# Editing a nanobody against an Actinomycetes carrier domain-containing protein

The target is a carrier domain-containing protein from Actinomycetes.

Target sequence: MSTRTPEEIRESLLTLLGGIKRRDVRAALDDDDNFMRALHLDSLDAVELTVQLGAEFGFEFGTEDEDLDALQSLSALTALVAKRAAA

Starting nanobody, numbered sequentially along the chain: QVQLVESGGGPVEAGGSLRLSCAASGRLDAADALAWFRQAPGKEREFLSVLIGFGIVTSIADSVKGRFTMSRDPAKITVYLQMNGLKPEDTAVYYCAASPEYSRRLLKNPDFYSDWGQGTQVTVSS

This is the structural model for those sequences.
């Protein structure tokens, strides 16, 4: 399918996180923040995030060592998604 | 500060299976790392697995991949280490550990973890 730009991916991630938290998350989150901590994700949010990443971007998330780095920030997650979406 | 208590160790025959539990109490954050290590007699602590984001990401050491699986109960702050195909060289004290932050390079280093359980002994007989 069409390749999304990093900016488009970032916007999709913000929308996805907003859906999980049921609010606009932009006021609570900078690109370099640990979004899990900033948004106070709980265990149900975590399950939903995993499901939504697969549904939105079509790849399995959470099983590779590099996925550990992606959870450190929105910018890191955006970069990982961009990398995997091209596969 | 997190209190960790391991359980589920004991004697087991080679080829057998055990499931270890780590009960965590105190405050956990989605950004906290929870890990399993083991220490065989006369050896350094060896990284086995880590879980972040309440399970959004898990990683398993190559030496035990395919035999060991880390998981958690979504309703609890309990993590598990499922160990299959056990060998005598798996004999060790198994430790659960927690850190309030993580880095891929540092997560395998026991000095990175600030909270540790007392350990549970696993003994695999041939």
């Amino acid at each position: 399918m069409s390749t999304r730009t990093p900016e488009e991916i970032r916007e999709s991630l913000l929308t996805l996180l907003g859906g999980i938290k049921r609010r606009d998350v932009r006021a609570a989150l900078d690109d370099d923040d640990n979004f899990m901590r900033a948004l106070h994700l709980d265990s149900l949010d975590a399950v939903e995030l995993t499901v939504q990443l697969g549904a939105e971007f079509g790849f399995e998330f959470g099983t590779e060592d590099e996925d550990l780095d992606a959870l450190q920030s929105l910018s890191a997650l955006t970069a990982l998604v961009a990398k995997r979406a091209a596969a | 500060q997190v209190q960790l208590v391991e359980s589920g160790g004991g004697p087991v025959e080679a080829g057998g299976s055990l499931r270890l539990s780590c009960a965590a109490s105190g405050r956990l954050d989605a950004a906290d790392a929870l890990a399993w290590f083991r220490q065989a007699p006369g050896k350094e602590r060896e990284f086995l697995s880590v879980l972040i984001g309440f399970g959004i990401v898990t990683s398993i050491a190559d030496s035990v991949k395919g035999r060991f699986t880390m998981s958690r109960d979504p309703a609890k702050i309990t993590v598990y280490l499922q160990m299959n195909g056990l060998k005598p060289e798996d004999t060790a004290v198994y430790y659960c550990a927690a850190s309030p932050e993580y880095s891929r390079r540092l997560l395998k280093n026991p000095d990175f973890y600030s909270d540790w359980g007392q350990g549970t002994q696993v003994t695999v007989s041939s």

All structures and binding effects described here are computed predictions, not measurements.

## Step 1: Position 54

With serine in place of Phe54, the binder is predicted to underperform the starting design, which remains the current lead. In the binder's CDR2 loop, Phe54 rests against target Asp42 and Ser43. The variant has no reliable pose, but serine is probably too small to cover that surface.

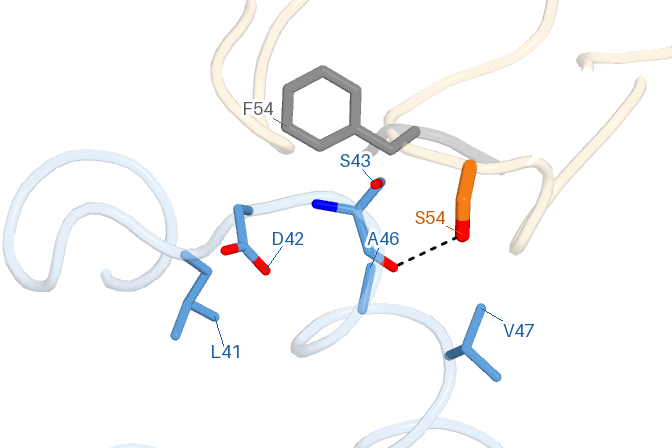
Serine (orange) in place of Phe54 (gray), with target residues including Asp42 and Ser43 in blue. Here and below, any dashes link polar atoms that lie close in one sampled model; some don't hold up in repeat predictions, and the text doesn't count them.

## Step 2: Positions 30 and 54

The variant with tyrosine in place of Ala30 and valine in place of Phe54 is expected to lose affinity. Ala30, in CDR1, fits against target Met36 and Leu41. Tyrosine might crowd them, or valine might cover less than the ring it replaces. The new pose is uncertain, and neither edit can be singled out.

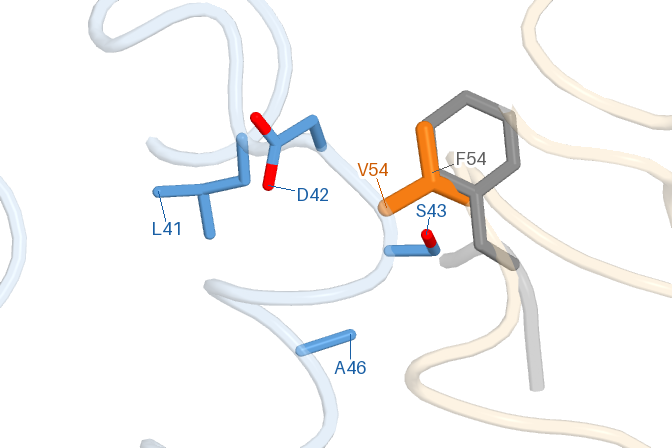
Valine in place of Phe54, near target Leu41, Asp42, Ser43 and Ala46.

## Step 3: Position 56

The likely effect of proline in place of Ile56 is weaker predicted binding. This CDR2 isoleucine meets a hydrophobic patch formed by target Ala46, Phe61 and Leu71. No dependable pose emerges for proline, which may both reach less far and distort the loop.

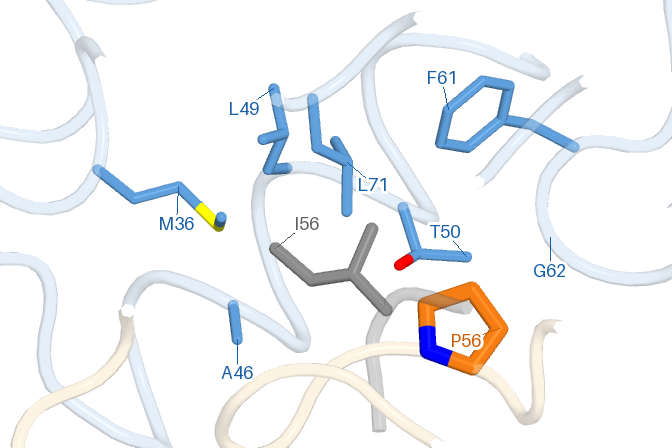
Proline in place of Ile56, overlaid on the earlier pose near target Ala46, Phe61 and Leu71.

## Step 4: Position 29

Glutamate in place of Asp29 leaves the modelled binder about as sticky as before. Either acid forms a salt bridge from CDR1 to target Arg37, suggesting that the pairing tolerates extra length. The current lead keeps aspartate.

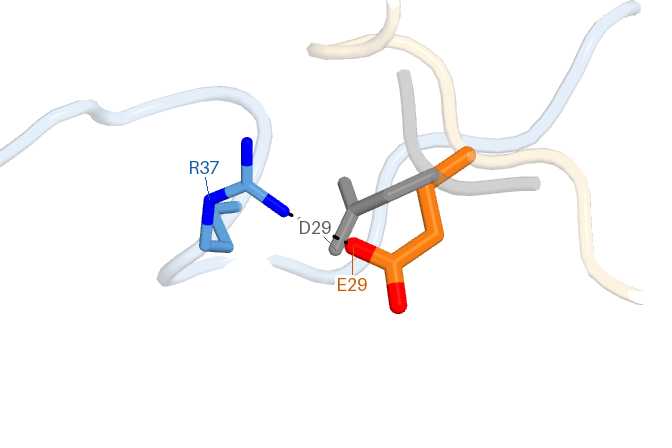
Glutamate in place of Asp29, beside target Arg37.

## Step 5: Positions 53 and 54

Carrying alanine in place of Gly53 and tyrosine in place of Phe54, the binder falls behind the current lead in predicted binding. Gly53 only grazes target Met36 and Ala46, while Phe54 covers target Asp42 and Ser43. The added methyl or hydroxyl may fit poorly, but the variant cannot be placed reliably and the cause stays open.

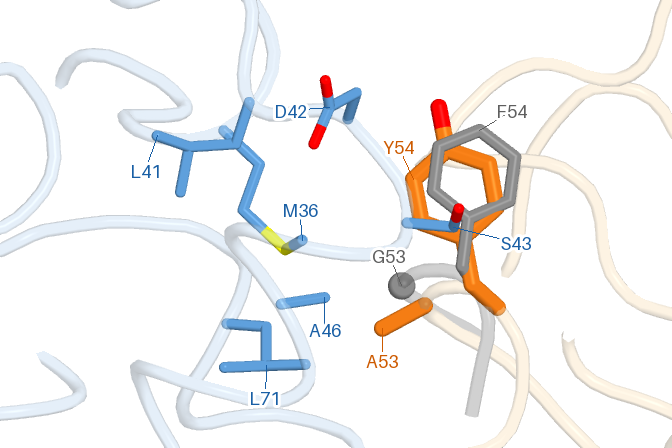
Alanine in place of Gly53 and tyrosine in place of Phe54, near target Met36, Asp42, Ser43 and Ala46.

## Step 6: Position 102

The variant with glycine in place of Tyr102 is expected to roughly keep the current lead's affinity. This CDR3 tyrosine lies against target Leu71 and Gln72 and hydrogen-bonds to their backbone, whereas glycine merely brushes target Arg37. Binder Arg104 also loses its contact with target Asp65 and its salt bridge to Asp69. The contacts do not explain why these losses cost so little. The edit is not kept.

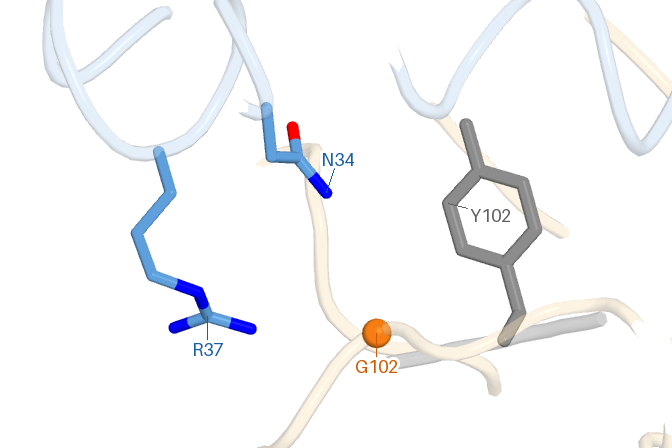
Glycine in place of Tyr102, with the old binder overlaid on the new pose near target Asn34 and Arg37.

## Step 7: Positions 58 and 104

The predicted effect of arginine in place of Thr58 and tyrosine in place of Arg104 is stronger binding, and both edits enter the current lead.

In CDR3, Arg104 touches target Asp65 and pairs with Asp69. Tyrosine instead settles against target Met36, Leu68, Leu71 and Gln72, with a hydrogen bond to Asn34 and a backbone hydrogen bond to Gln72. A ring with a polar tip plausibly suits this mix of greasy side chains and amides.

Meanwhile, CDR2 position 58 trades a backbone hydrogen bond with target Gly62 for a glancing contact with Thr63, and binder Leu107 leaves target Leu68. This step alone cannot divide the credit between the edits.

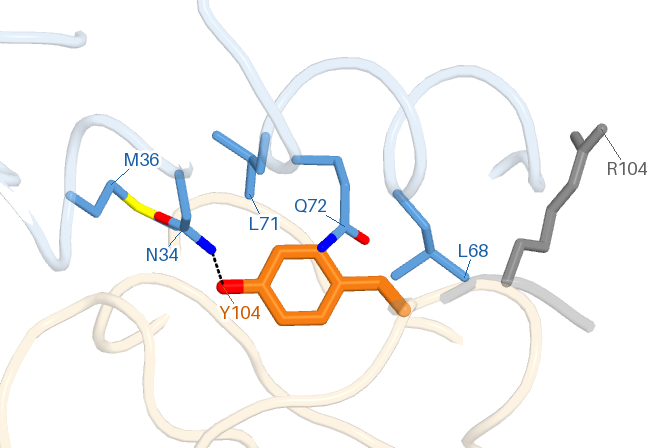
Tyrosine in place of Arg104, with the old binder overlaid on the new pose near target Asn34, Met36, Leu68, Leu71 and Gln72.

## Step 8: Positions 104 and 107

Arginine in place of Tyr104 and isoleucine in place of Leu107 render the modelled binder far less sticky, with no trustworthy pose. Leu107, in CDR3, has no steady target contact in the current lead. Losing the tyrosine's packing and hydrogen bonds is therefore the easier explanation, though isoleucine may contribute.

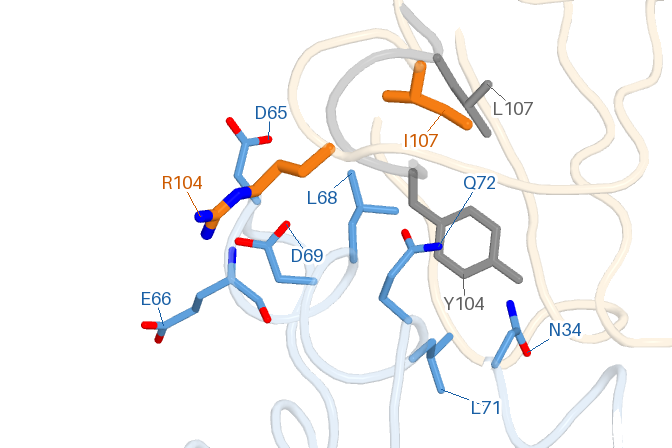
Arginine in place of Tyr104 and isoleucine in place of Leu107, overlaid on the earlier pose near target Asp65, Leu68 and Asp69.

## Step 9: Positions 54 and 104

With proline in place of Phe54 and threonine in place of Tyr104, the binder is predicted to trail the current lead by a wide margin. The edits remove the ring beside target Asp42 and Ser43 and the ring against target Met36, Leu68 and Leu71. The new contacts are unresolved, and either loss could be costly.

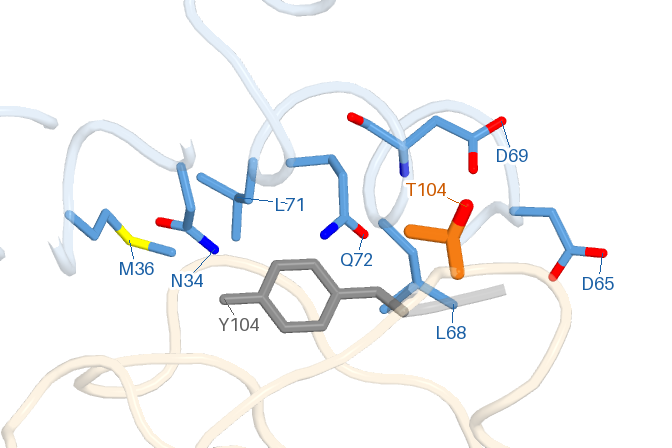
Threonine in place of Tyr104, overlaid on the earlier pose near target Met36, Leu68 and Leu71.

## Step 10: Position 104

The variant with only arginine in place of Tyr104 is expected to suffer a large loss of affinity. Although its pose is unclear, it isolates the value of tyrosine. A flexible, charged side chain seems a poor substitute for a ring on target Met36, Leu68 and Leu71.

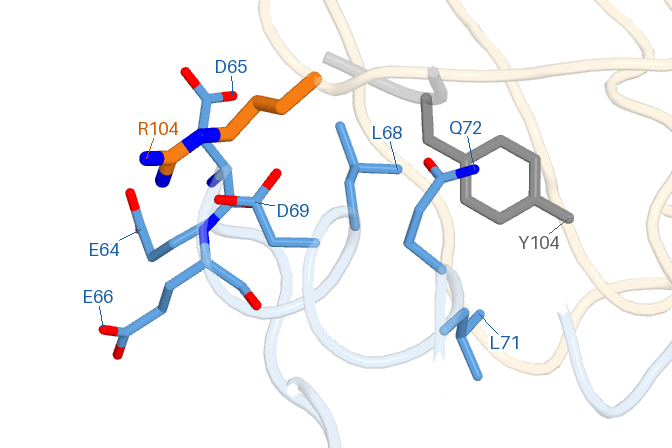
Arginine in place of Tyr104, overlaid on the earlier pose near target Asp65, Leu68, Asp69 and Leu71.

## Step 11: Position 50

The computed effect of isoleucine in place of Val50 is much weaker binding. This CDR2 valine only skims target Leu68, and the variant has no convincing pose, so contacts do not explain the drop. The extra bulk might disturb the nanobody's own packing.

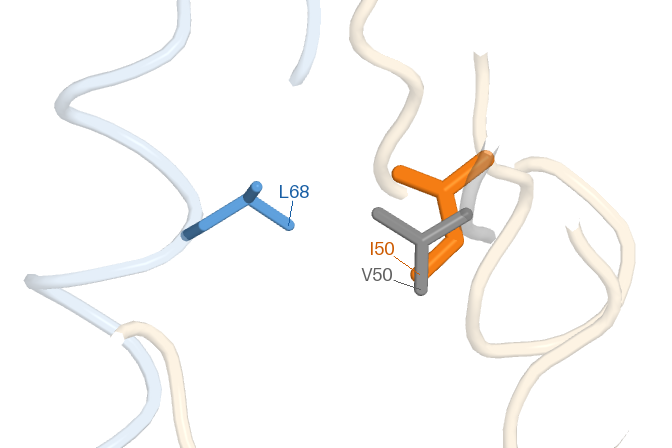
Isoleucine in place of Val50, near target Leu68.

## Step 12: Position 56

Methionine in place of Ile56 makes the modelled binder stickier and is carried forward. It retains the contacts with target Ala46, Phe61 and Leu71 while exchanging Thr50 for Leu49. Its longer, unbranched chain probably fits this hydrophobic patch better, consistent with the loss predicted for compact, rigid proline.

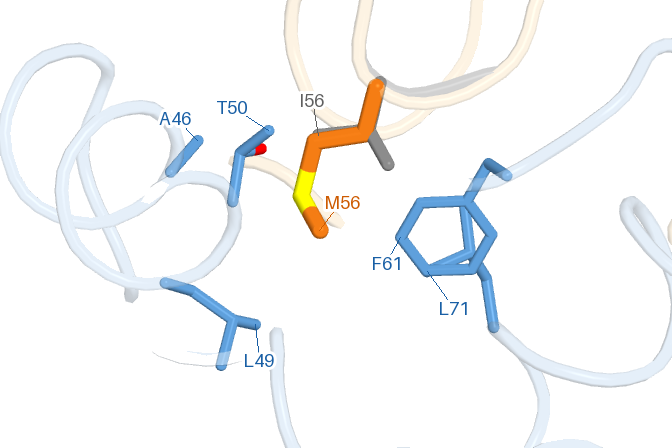
Methionine in place of Ile56, among target Ala46, Leu49, Thr50, Phe61 and Leu71.

## Step 13: Positions 58 and 59

Carrying threonine in place of Arg58 and leucine in place of Ser59, the binder outperforms the current lead in predicted binding, and both edits stay. Either residue at 58 makes only slight contact with target Thr63. Ser59 has no stable partner on the target, whereas leucine lies along its Thr63, Glu64, Asp65 and Leu68. That added CDR2 packing may help, but the edits are not tested separately.

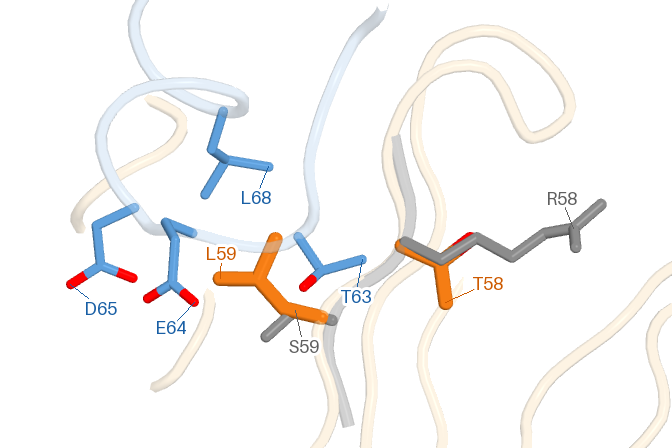
Threonine in place of Arg58 and leucine in place of Ser59, beside target Thr63, Glu64, Asp65 and Leu68.

## Step 14: Position 104

With arginine in place of Tyr104, this newer background is expected to lose affinity, so tyrosine stays. Arginine forms salt bridges with target Asp65 and Asp69, and binder Tyr102 gains contact with target Leu71 and Gln72. However, binder Lys108 loses its own bridge to Asp65. Surface charge pairs compete with water, which may be why they fail to make up for the ring.

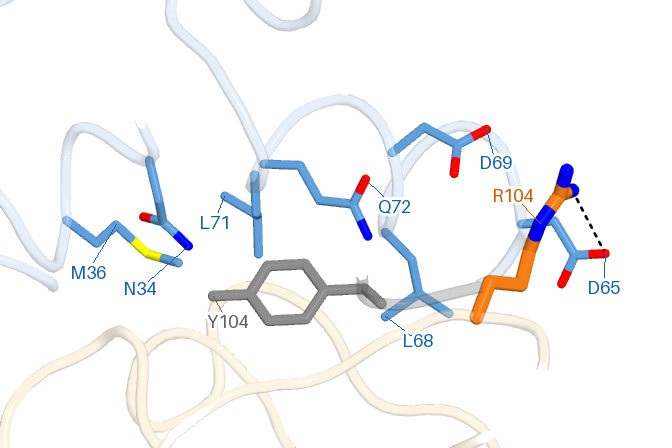
Arginine in place of Tyr104, near target Met36, Asp65, Leu68, Asp69 and Leu71.

## Step 15: Position 52

The likely effect of valine in place of Ile52 is stronger predicted binding, and it joins the current lead. Both side chains reach from CDR2 to target Leu68 and Leu71, so the contacts offer no explanation. The smaller one may ease crowding, since binder Met56, Val57 and Tyr104 share this patch.

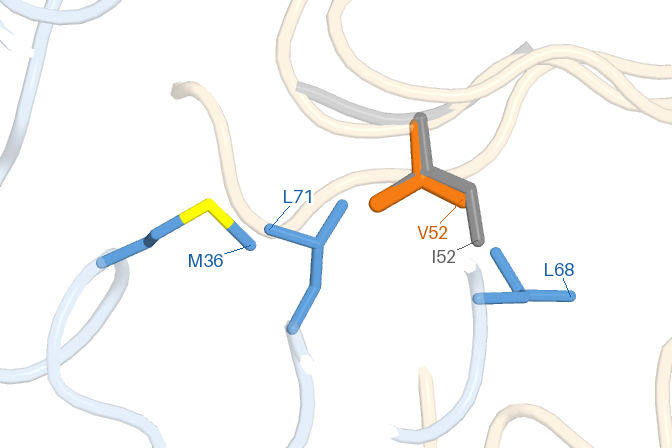
Valine in place of Ile52, near target Met36, Leu68 and Leu71.

## Step 16: Position 107

Isoleucine in place of Leu107 renders the modelled binder less sticky and is dropped. Unlike leucine, it contacts target Leu68. Binder Val57 and Thr58 also engage target Gly62, and binder Tyr102 hydrogen-bonds to target Asn34. In CDR1, though, Asp29 loses its packing against target Arg37, and Ala30 loses its packing and backbone hydrogen bond with target Leu41. The binder may be tilting, gaining less on one side than it gives up on the other.

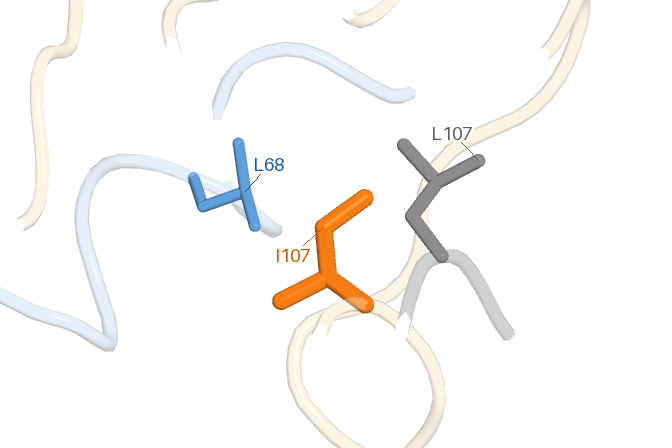
Isoleucine in place of Leu107, beside target Leu68.

## What the predictions favor

The best design comes from step 15 and is predicted to bind far better than the start. It carries valine in place of Ile52, methionine in place of Ile56, leucine in place of Ser59 and tyrosine in place of Arg104.

Final sequence: QVQLVESGGGPVEAGGSLRLSCAASGRLDAADALAWFRQAPGKEREFLSVLVGFGMVTLIADSVKGRFTMSRDPAKITVYLQMNGLKPEDTAVYYCAASPEYSYRLLKNPDFYSDWGQGTQVTVSS

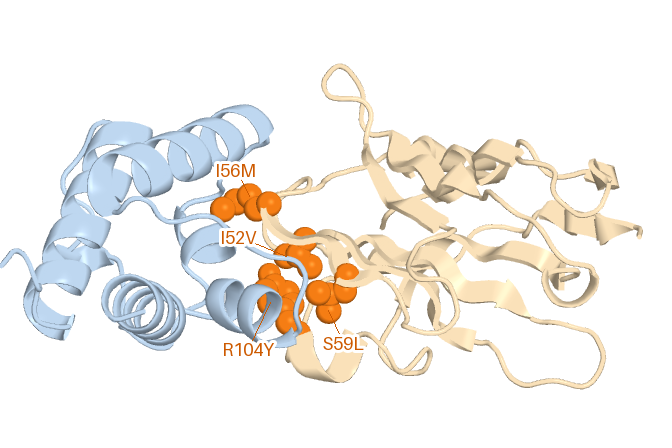
The final complex, with the target pale blue, the binder pale orange and side chains that differ from the start as orange spheres.

The predictions favor well-fitted cover of the target's hydrophobic surface at Met36, Leu49, Phe61, Leu68 and Leu71. On the binder, that means tyrosine at 104, flexible methionine at 56 and compact valine at 52. Leucine at 59 extends the cover, though its support comes from a paired edit.

Around this core, binder Phe54 lies on target Asp42 and Ser43, and small Ala30 sits against target Leu41. Binder Asp29 and Asp32 pair with target Arg37, and binder Lys108 with target Asp65. In the starting design, position 29 accepts either acid and position 102 tolerates glycine.

The predictions argue against proline at 56, isoleucine at 50 or 107, and trading the ring at 104 for salt bridges. Every variant lacking Phe54 also fares worse, so they favor keeping that ring too.